Shaping a minibinder against an NTP transferase domain

A lone cysteine sat in a loop of the binding site, on a surface otherwise rich in tyrosines, histidines and charged side chains. The target was a bacterial NTP transferase domain-containing protein, and the binder had 64 residues and three helices. All structures and outcomes here are predictions, with no affinity measurements behind them.

Target: MNQSDSIYESLKNKDFHIIIQARMTSTRLPKKVMLPLCGRPVLQVMIERLSPFKDKIIVATTNDGSQTPITELCKSLGVRFVEGDTHDVLSRYYLAAELVNAKPDTVLVRCTSDCPLIDAYETAKVVSHFFNIRNNFDYVCAGPHCGFPNGLDTEVFTFAALAQAHASASQDFEREHLTQYIVKNLKVADYSYHEDLSGWRLTLDEPDDYLAIQKVFQLFDNKTEFSFPELKRKLKAHPEVLDINKHVEQVKVG

Starting binder: RTLSQEDTATMNYLDDLLDELKDDEEAADLRAAIRQLMADIQSAYLQFGKDYPEEFRRLSRPKR

Computed backbone of the complex, before any changes:
């Protein structure tokens, strides 16, 4: 095995962290991060799918007393976490950055807990690209506007950008949707997928999303490890799975 | 797609090719050529942003 040529090996010693925001009190699908998927909580499935980066993951959860299932799960998995304000998500990311002693050029990846089909390799490509452009940009987004499925979104930025947002964002929506200040006020770039899959909805916000995502994992015999090319092949062969939640509209921010 | 989006889409594809070739010890020259192509694309990407900062910013701004 030629480990020196893998994207994961090239990132192994880079200074970046993946922050997963997770809370028990979701509105449209209560307790979604703990719903069973592949025989374990959704949050655990996300962590397993990010296994090449497990030591870089921090879970940013709440401190209102509801977070105990999340913190006990993190303890059982050996995953670091912070506990902070429910709605000031920006401050929770800042706490996570403090936990890892982030420097201004430390790179941070935003993950929302509604992406159980997150792909480690696609995430790695975006992170690697950001390390190449960070002298000129504060943030990169890989999302549906650039060909990715909804639910394989990756947002990457510097701790300097997060710290500026934490110090300056005064509106509630900027604090809850922590990258809105960065996107509006700082230097941003796109990262595109090489095919247009933006019509695919692979995010978990409503009950039909949960049904669709369960069907996706059932196509893989409830295994959590598979590549994005394998996922693409399965969904193109079973397009009816994407019909299950096709009427669910993405909530827009801003 | 914008020009900057085409560049990153191409680099996204080229990363897939590198991954397919990662365990092929006979593909070292090809991997090096792919890495050089990606570096050239990266340089053009950054030079476009320097030469046309207002155009680049408009083209690269993501939708929410």
């Amino acid at each position: 095995m030629n480990q020196s040529d893998s994207i994961y090996e090239s990132l192994k010693n880079k200074d970046f962290h993946i922050i997963i925001q997770a809370r028990m009190t979701s509105t449209r699908l209560p307790k979604k991060v703990m719903l069973p998927l592949c025989g374990r909580p959704v949050l655990q499935v996300m962590i397993e799918r990010l296994s090449p980066f497990k030591d870089k993951i921090i879970v940013a959860t709440t401190n209102d007393g509801s977070q105990t299932p999340i913190t006990e799960l993190c303890k059982s998995l050996g995953v670091r976490f912070v506990e902070g304000d429910t709605h000031d998500v920006l401050s929770r990311y800042y706490l996570a950055a403090e936990l890892v002693n982030a420097k201004p050029d430390t790179v941070l990846v935003r993950c929302t807990s509604d992406c159980p089909l997150i792909d480690a390799y696609e995430t790695a490509k975006v992170v690697s690209h950001f390390f190449n452009i960070r002298n000129n940009f504060d943030y990169v987004c890989a999302g549906p506007h650039c060909g990715f499925p909804n639910g394989l979104d990756t947002e990457v930025f510097t701790f300097a950008a997060l710290a500026q947002a934490h110090a300056s964002a005064s509106q509630d929506f900027e604090r809850e949707h922590l990258t809105q200040y960065i996107v509006k006020n700082l230097k941003v770039a796109d990262y595109s997928y090489h095919e247009d899959l933006s019509g695919w909805r692979l995010t978990l916000d409503e009950p039909d999303d949960y049904l669709a995502i369960q069907k996706v994992f059932q196509l893989f015999d409830n295994k959590t490890e598979f590549s994005f090319p394998e996922l693409k092949r399965k969904l193109k062969a079973h397009p009816e799975v994407l019909d299950i939640n096709k009427h669910v509209e993405q909530v827009k921010v801003g | 797609r914008t020009l900057s989006q085409e560049d990153t889409a191409t680099m996204n594809y080229l990363d897939d090719l590198l991954d397919e070739l990662k365990d092929d010890e006979e593909a070292a020259d090809l991997r090096a050529a792919i890495r050089q192509l990606m570096a050239d694309i990266q340089s053009a990407y950054l030079q476009f942003g320097k030469d046309y900062p207002e155009e680049f910013r408009r083209l690269s701004r993501p939708k929410r």

The binder's first helix lay along target D190 to H194 and reached K125, with its Q5 resting on the cysteine, C146. Its second helix met target H129, N132 and I133, and its third met F137. Every swap below was made in the binder, on the best design so far.

Following D16E+R35L+Y45F, the binder was predicted to bind much less tightly, and no reliable pose emerged. Binder D16 had formed a salt bridge with target K125, and R35 another with target D5. Leucine cannot keep such a bridge and glutamate lengthens the reach of the acid, but neither could be singled out.

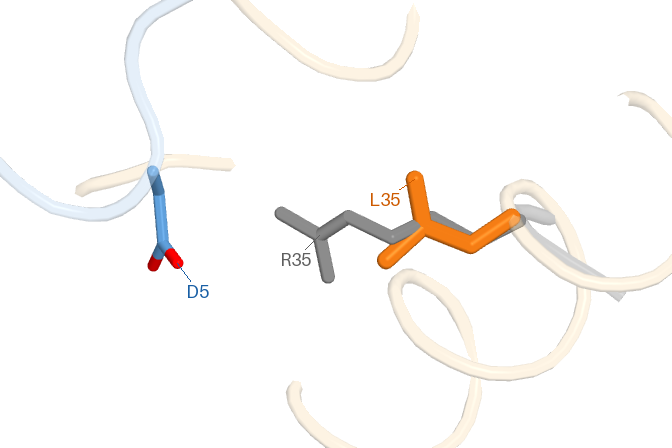
R35L near target D5, with the old side chain gray, the new one orange and target residues blue, as in all close-ups. Throughout, dashed lines are the polar contacts of just the one model drawn; the text counts only contacts that most of the models share.

D15K+Y45F+L59F appeared highly detrimental to predicted binding, leaving the pose uncertain. Binder D15 had lain against target K125, so a lysine there may have been repelled. The mutant also altered the ring resting on target H129 and I133 and enlarged a residue grazing D190.

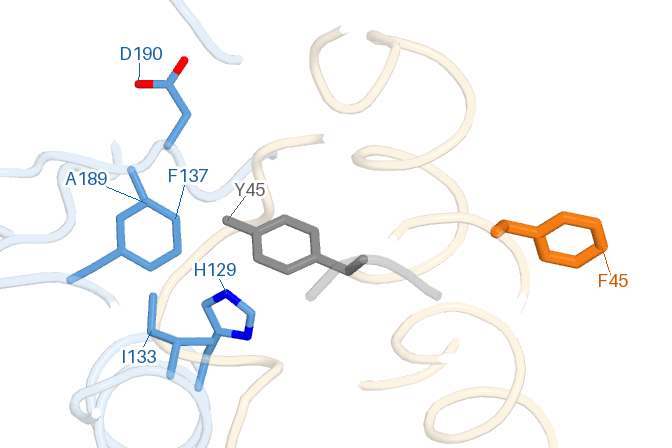
Y45F with target H129, I133, F137, A189 and D190.

The computed verdict on Q5N+D16L+L59N was a large setback, with no dependable pose. Binder Q5 had packed on target C146 and hydrogen-bonded to D190, which the shorter asparagine might not reach. Leucine at 16 also removed the charge paired with target K125.

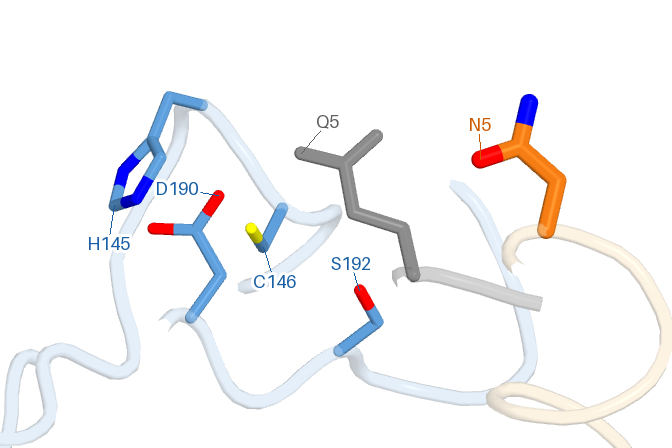
Q5N with target H145, C146, D190 and S192.

In the Y45F+G49A mutant, the modelled interaction was strengthened. Binder F45 kept the packing on target H129 and I133 without the hydroxyl, while A49 brushed N136 and may have steadied the second helix, as alanine often does in place of glycine. The pose shifted, trading several hydrogen bonds for new ones from binder S4, A9 and N12 to target D190, S192 and K125, respectively. Both swaps were carried forward, suggesting that Y45F alone had not caused the earlier losses.

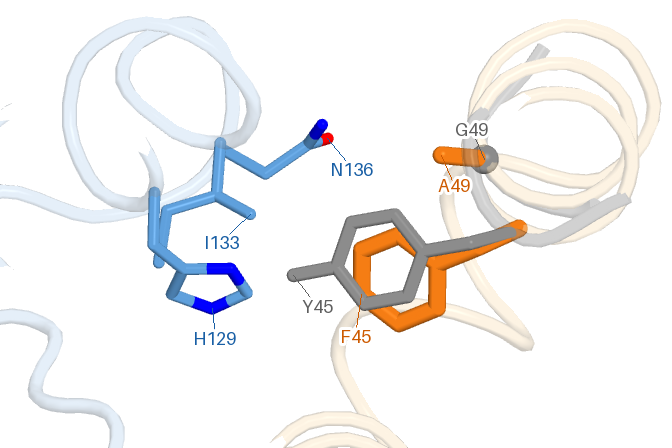
Y45F+G49A with target H129, I133 and N136.

Computationally, the binder carrying N12L+D15Q bound very unfavorably compared with the best design so far and found no clear pose. Binder N12 had hydrogen-bonded to target K125, Y191 and the S192 backbone, which a leucine side chain cannot do. Glutamine at 15 also gave up a salt bridge with target K125.

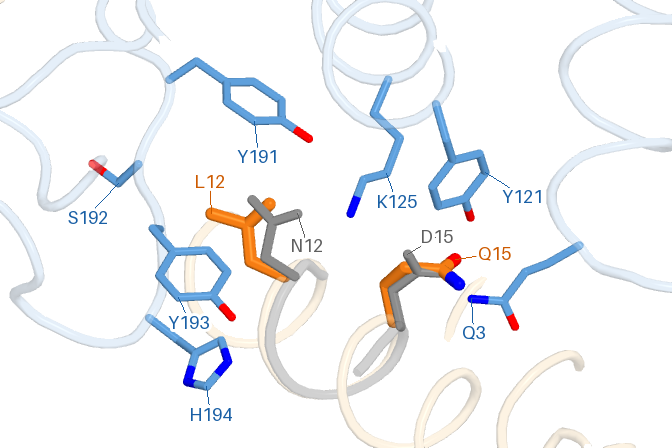
N12L+D15Q with target Y121, K125 and Y191 to H194.

Between the best design so far and R1Q+D7L+F56Q, the better predicted binder was neither. Binder positions 1 and 7 had contributed little contact. F56 had packed on target I133, N136 and F137, and glutamine retained only F137, in a different pose. The contacts did not explain why this cost so little, and the mutant was set aside.

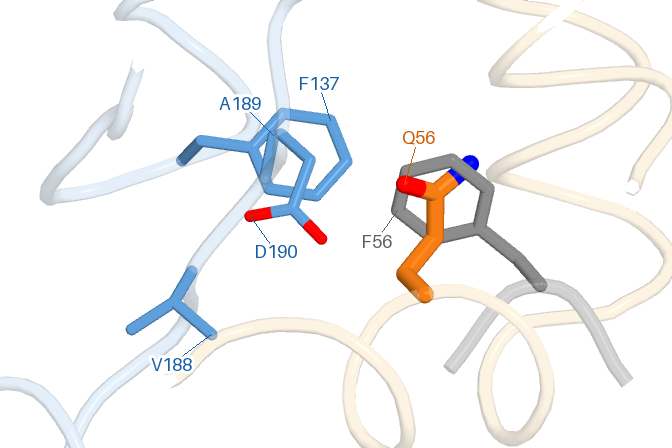
F56Q with target F137 and V188 to D190.

Following P62I+R64W, the binder was expected to bind less tightly. Binder P62 had packed on target V188 and D190, whereas neither new residue held a steady contact. Although binder Q5 gained packing on target C146, the tail had lost its hold, perhaps because the rigid proline had positioned it.

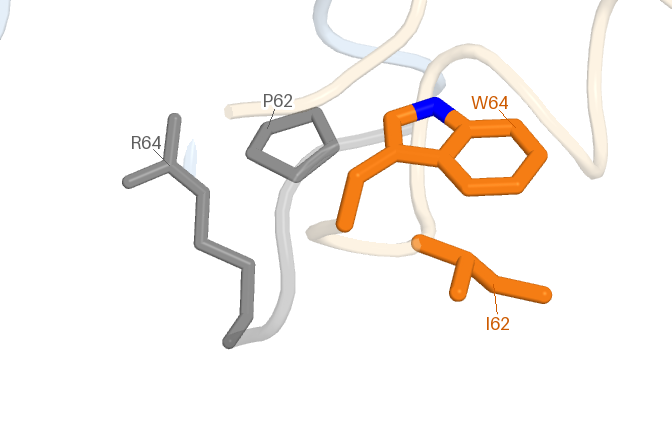
P62I+R64W, with no target residue near enough to be drawn.

Y13F+R61N appeared beneficial to predicted binding. Binder F13 packed on target H194 as the tyrosine had, and N61 grazed F137 and V188 as the arginine had. With binder S4 losing its hydrogen bond to target D190, the contacts offered no explanation for the gain. Both swaps were kept.

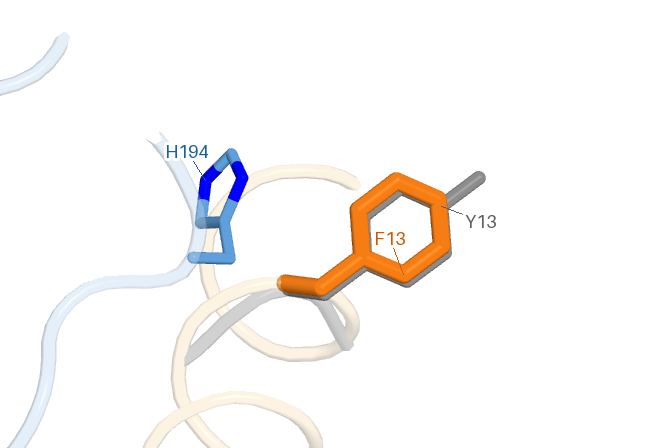
Y13F with target H194.

For R57E+K63E, the predicted result was a severe setback, without a trustworthy pose. Binder R57 had hydrogen-bonded to target N136, and K63 to the backbone of V183. Two charge reversals came together, and glutamate could not donate a hydrogen bond as the lysine presumably had.

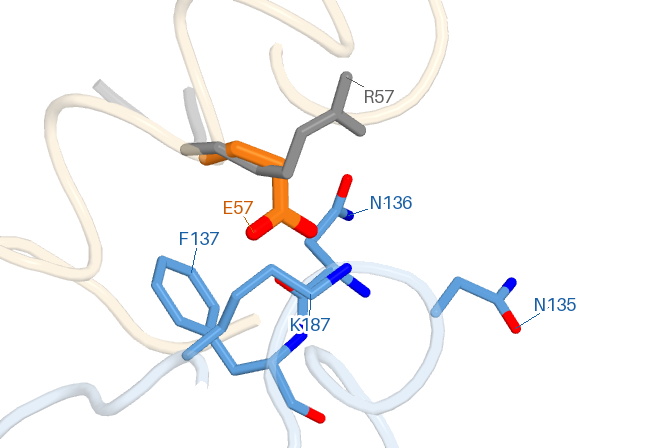
R57E with target N135, N136, F137 and K187.

In the L46Q+S60L+N61L mutant, the computed interaction was greatly weakened and the pose unresolved. Binder L46 had packed on target N132, and S60 on F137. A polar residue at 46 or crowding by leucine at 60 could have been responsible, as could the swap at the lightly engaged position 61.

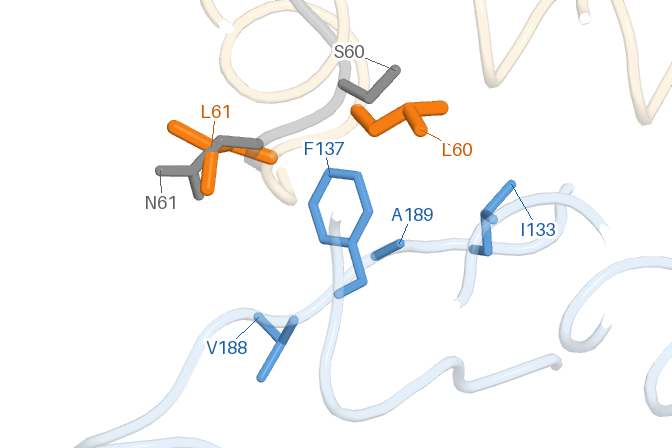
S60L+N61L with target I133, F137, V188 and A189.

In the model, the binder carrying S4T+R31I+R57E bound favorably compared with the best design so far. Binder T4 restored the hydrogen bond to the target D190 backbone, while position 31 stayed out of contact. E57 kept the contacts with target N136 and added packing on F137 and a salt bridge with K187. All three were carried forward. Since glutamate was accepted here, the earlier loss with R57E more likely involved K63E or the two reversals combined.

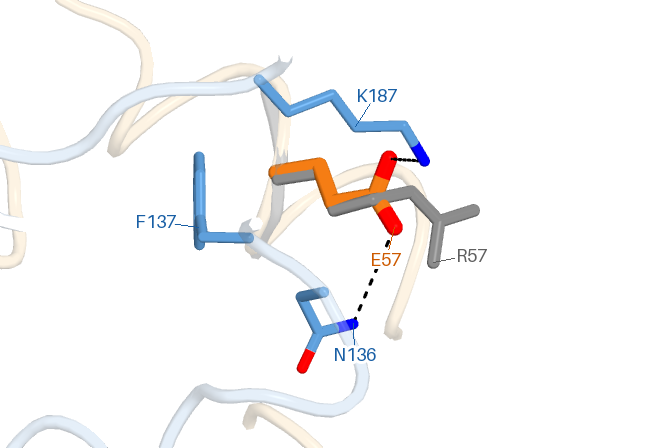
R57E with target N136, F137 and K187.

Of the best design so far and F13V+L46M, the better predicted binder was by far the former, and the mutant had no settled pose. Valine removed the ring that had lain on target H194, and it favors helices poorly. Methionine put a more flexible chain where leucine had met target N132. Either could have mattered.

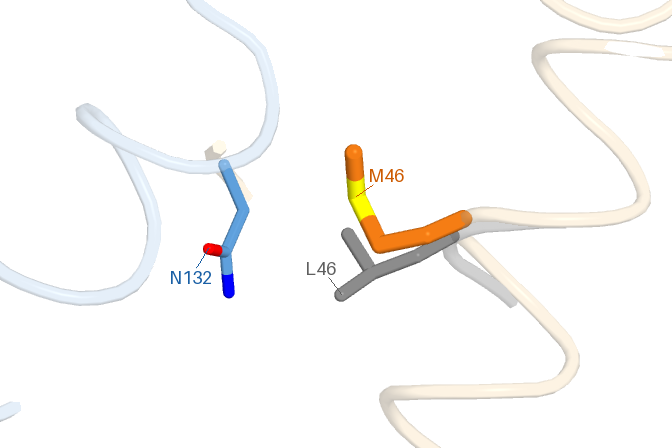
L46M with target N132.

Following N12H+D15N, the binder was predicted to bind far less tightly and could not be placed reliably. Histidine may have been too bulky for the space binder N12 filled against target Y191 and Y193. Asparagine at 15 kept the size of aspartate but lacked the charge for target K125.

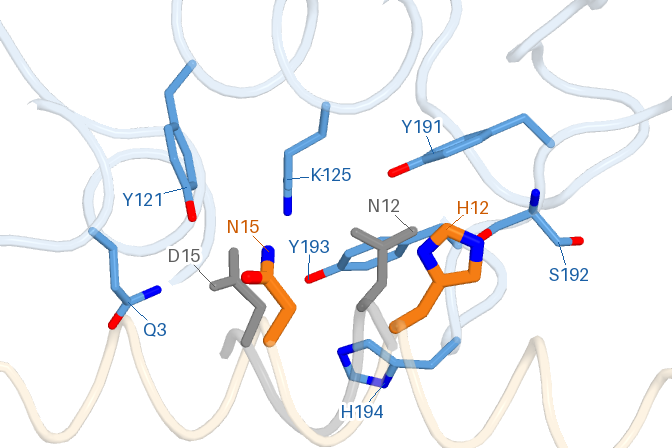
N12H+D15N with target Y121, K125 and Y191 to H194.

T4N+D7H appeared inconsequential for predicted binding. Binder N4 kept the bond to the target D190 backbone and added packing and a hydrogen bond with H129, which position 7 still only grazed. Binder Q5 lost its bond to target D190 and L18 its packing on Q3, possibly offsetting these gains. The mutant was not kept.

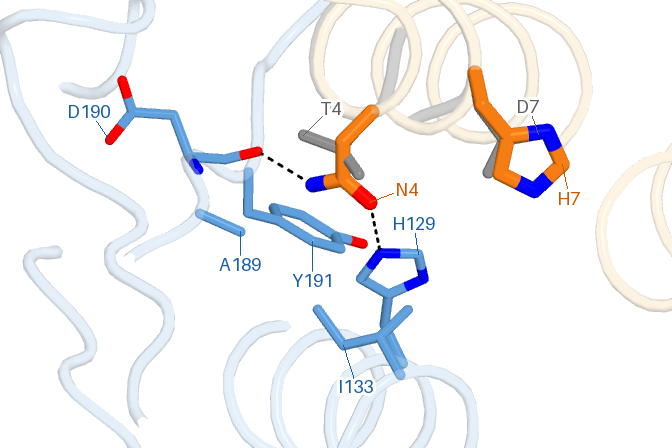
T4N+D7H with target H129, I133 and A189 to Y191.

The modelled outcome for D16N+R35T was a major setback, with no credible pose. By this stage binder D16 had been hydrogen-bonded to target Y193 and H194 and salt-bridged to K232, while R35 only skimmed target Q3. Loss of the acid seemed the likelier cause, although threonine might also have unsettled the second helix.

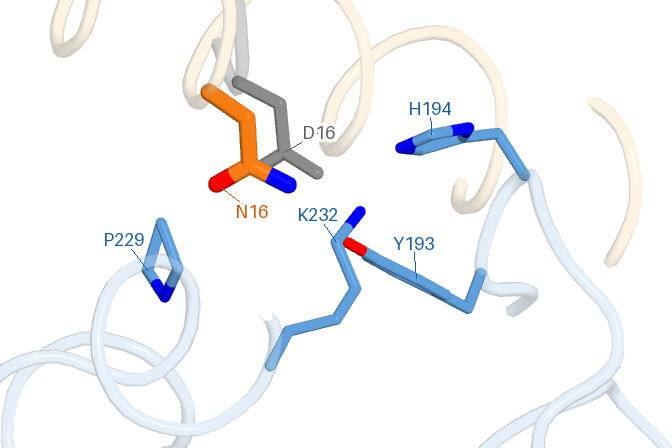
D16N with target Y193, H194, P229 and K232.

In the Q5M+N12G+E57N mutant, the predicted interaction was sharply weakened and no firm pose remained. Methionine could not replace the glutamine's hydrogen bond to target D190, glycine removed the side chain engaging K125 and Y191, and asparagine could not form the salt bridge with K187. Their separate costs remained unknown.

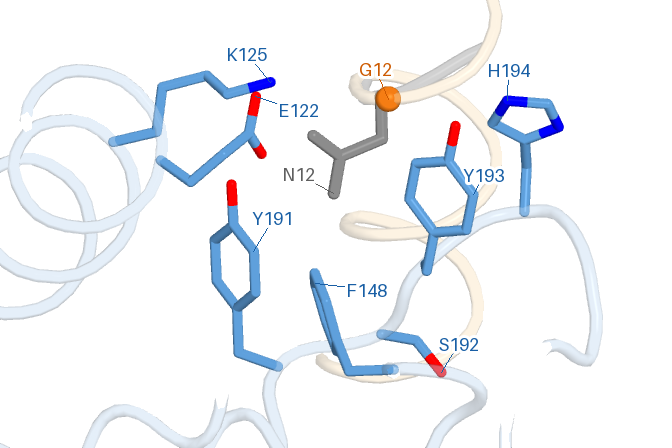
N12G with target K125, F148 and Y191 to H194.

The best design overall carried S4T+Y13F+R31I+Y45F+G49A+R57E+R61N. It was predicted to bind far better than the start, with a confidently modelled interface.

Final binder: RTLTQEDTATMNFLDDLLDELKDDEEAADLIAAIRQLMADIQSAFLQFAKDYPEEFERLSNPKR

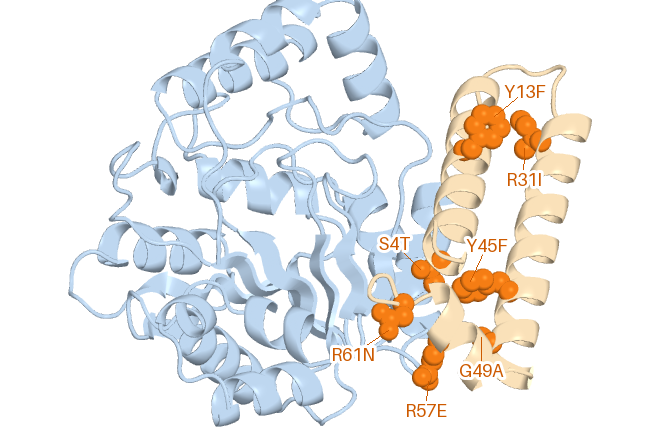
The final complex, with the target pale blue, the binder pale orange and side chains differing from the start as orange spheres.

For this target, the predictions favored a first helix rich in hydrogen-bonding side chains: glutamine at binder position 5 for target C146 and D190, threonine at 8 for Y191 and S192, and asparagine at 12 for K125, Y191 and S192. Binder position 4 accepted threonine or asparagine against the target D190 backbone. The target's positive charges were met by acids, with binder D15 at K125, D16 at K232, D19 at R233 and E57 at K187.

Around this polar core, the predictions favored phenylalanine at binder position 13 on target H194 and at 45 on H129 and I133. They also favored alanine at binder position 49, leucine at 46 on target N132, a small residue at 60 beside F137, and proline at 62 on V188. Binder positions 1, 7 and 56 seemed more forgiving.

The swaps to avoid were those replacing binder Q5, N12, D15, D16 or L46, removing the ring at 13, or reversing the charge at 63, since each accompanied a large predicted loss. Because swaps always came in groups, these preferences remained inferences, best supported at 12, 15 and 16, where several different replacements all fared poorly.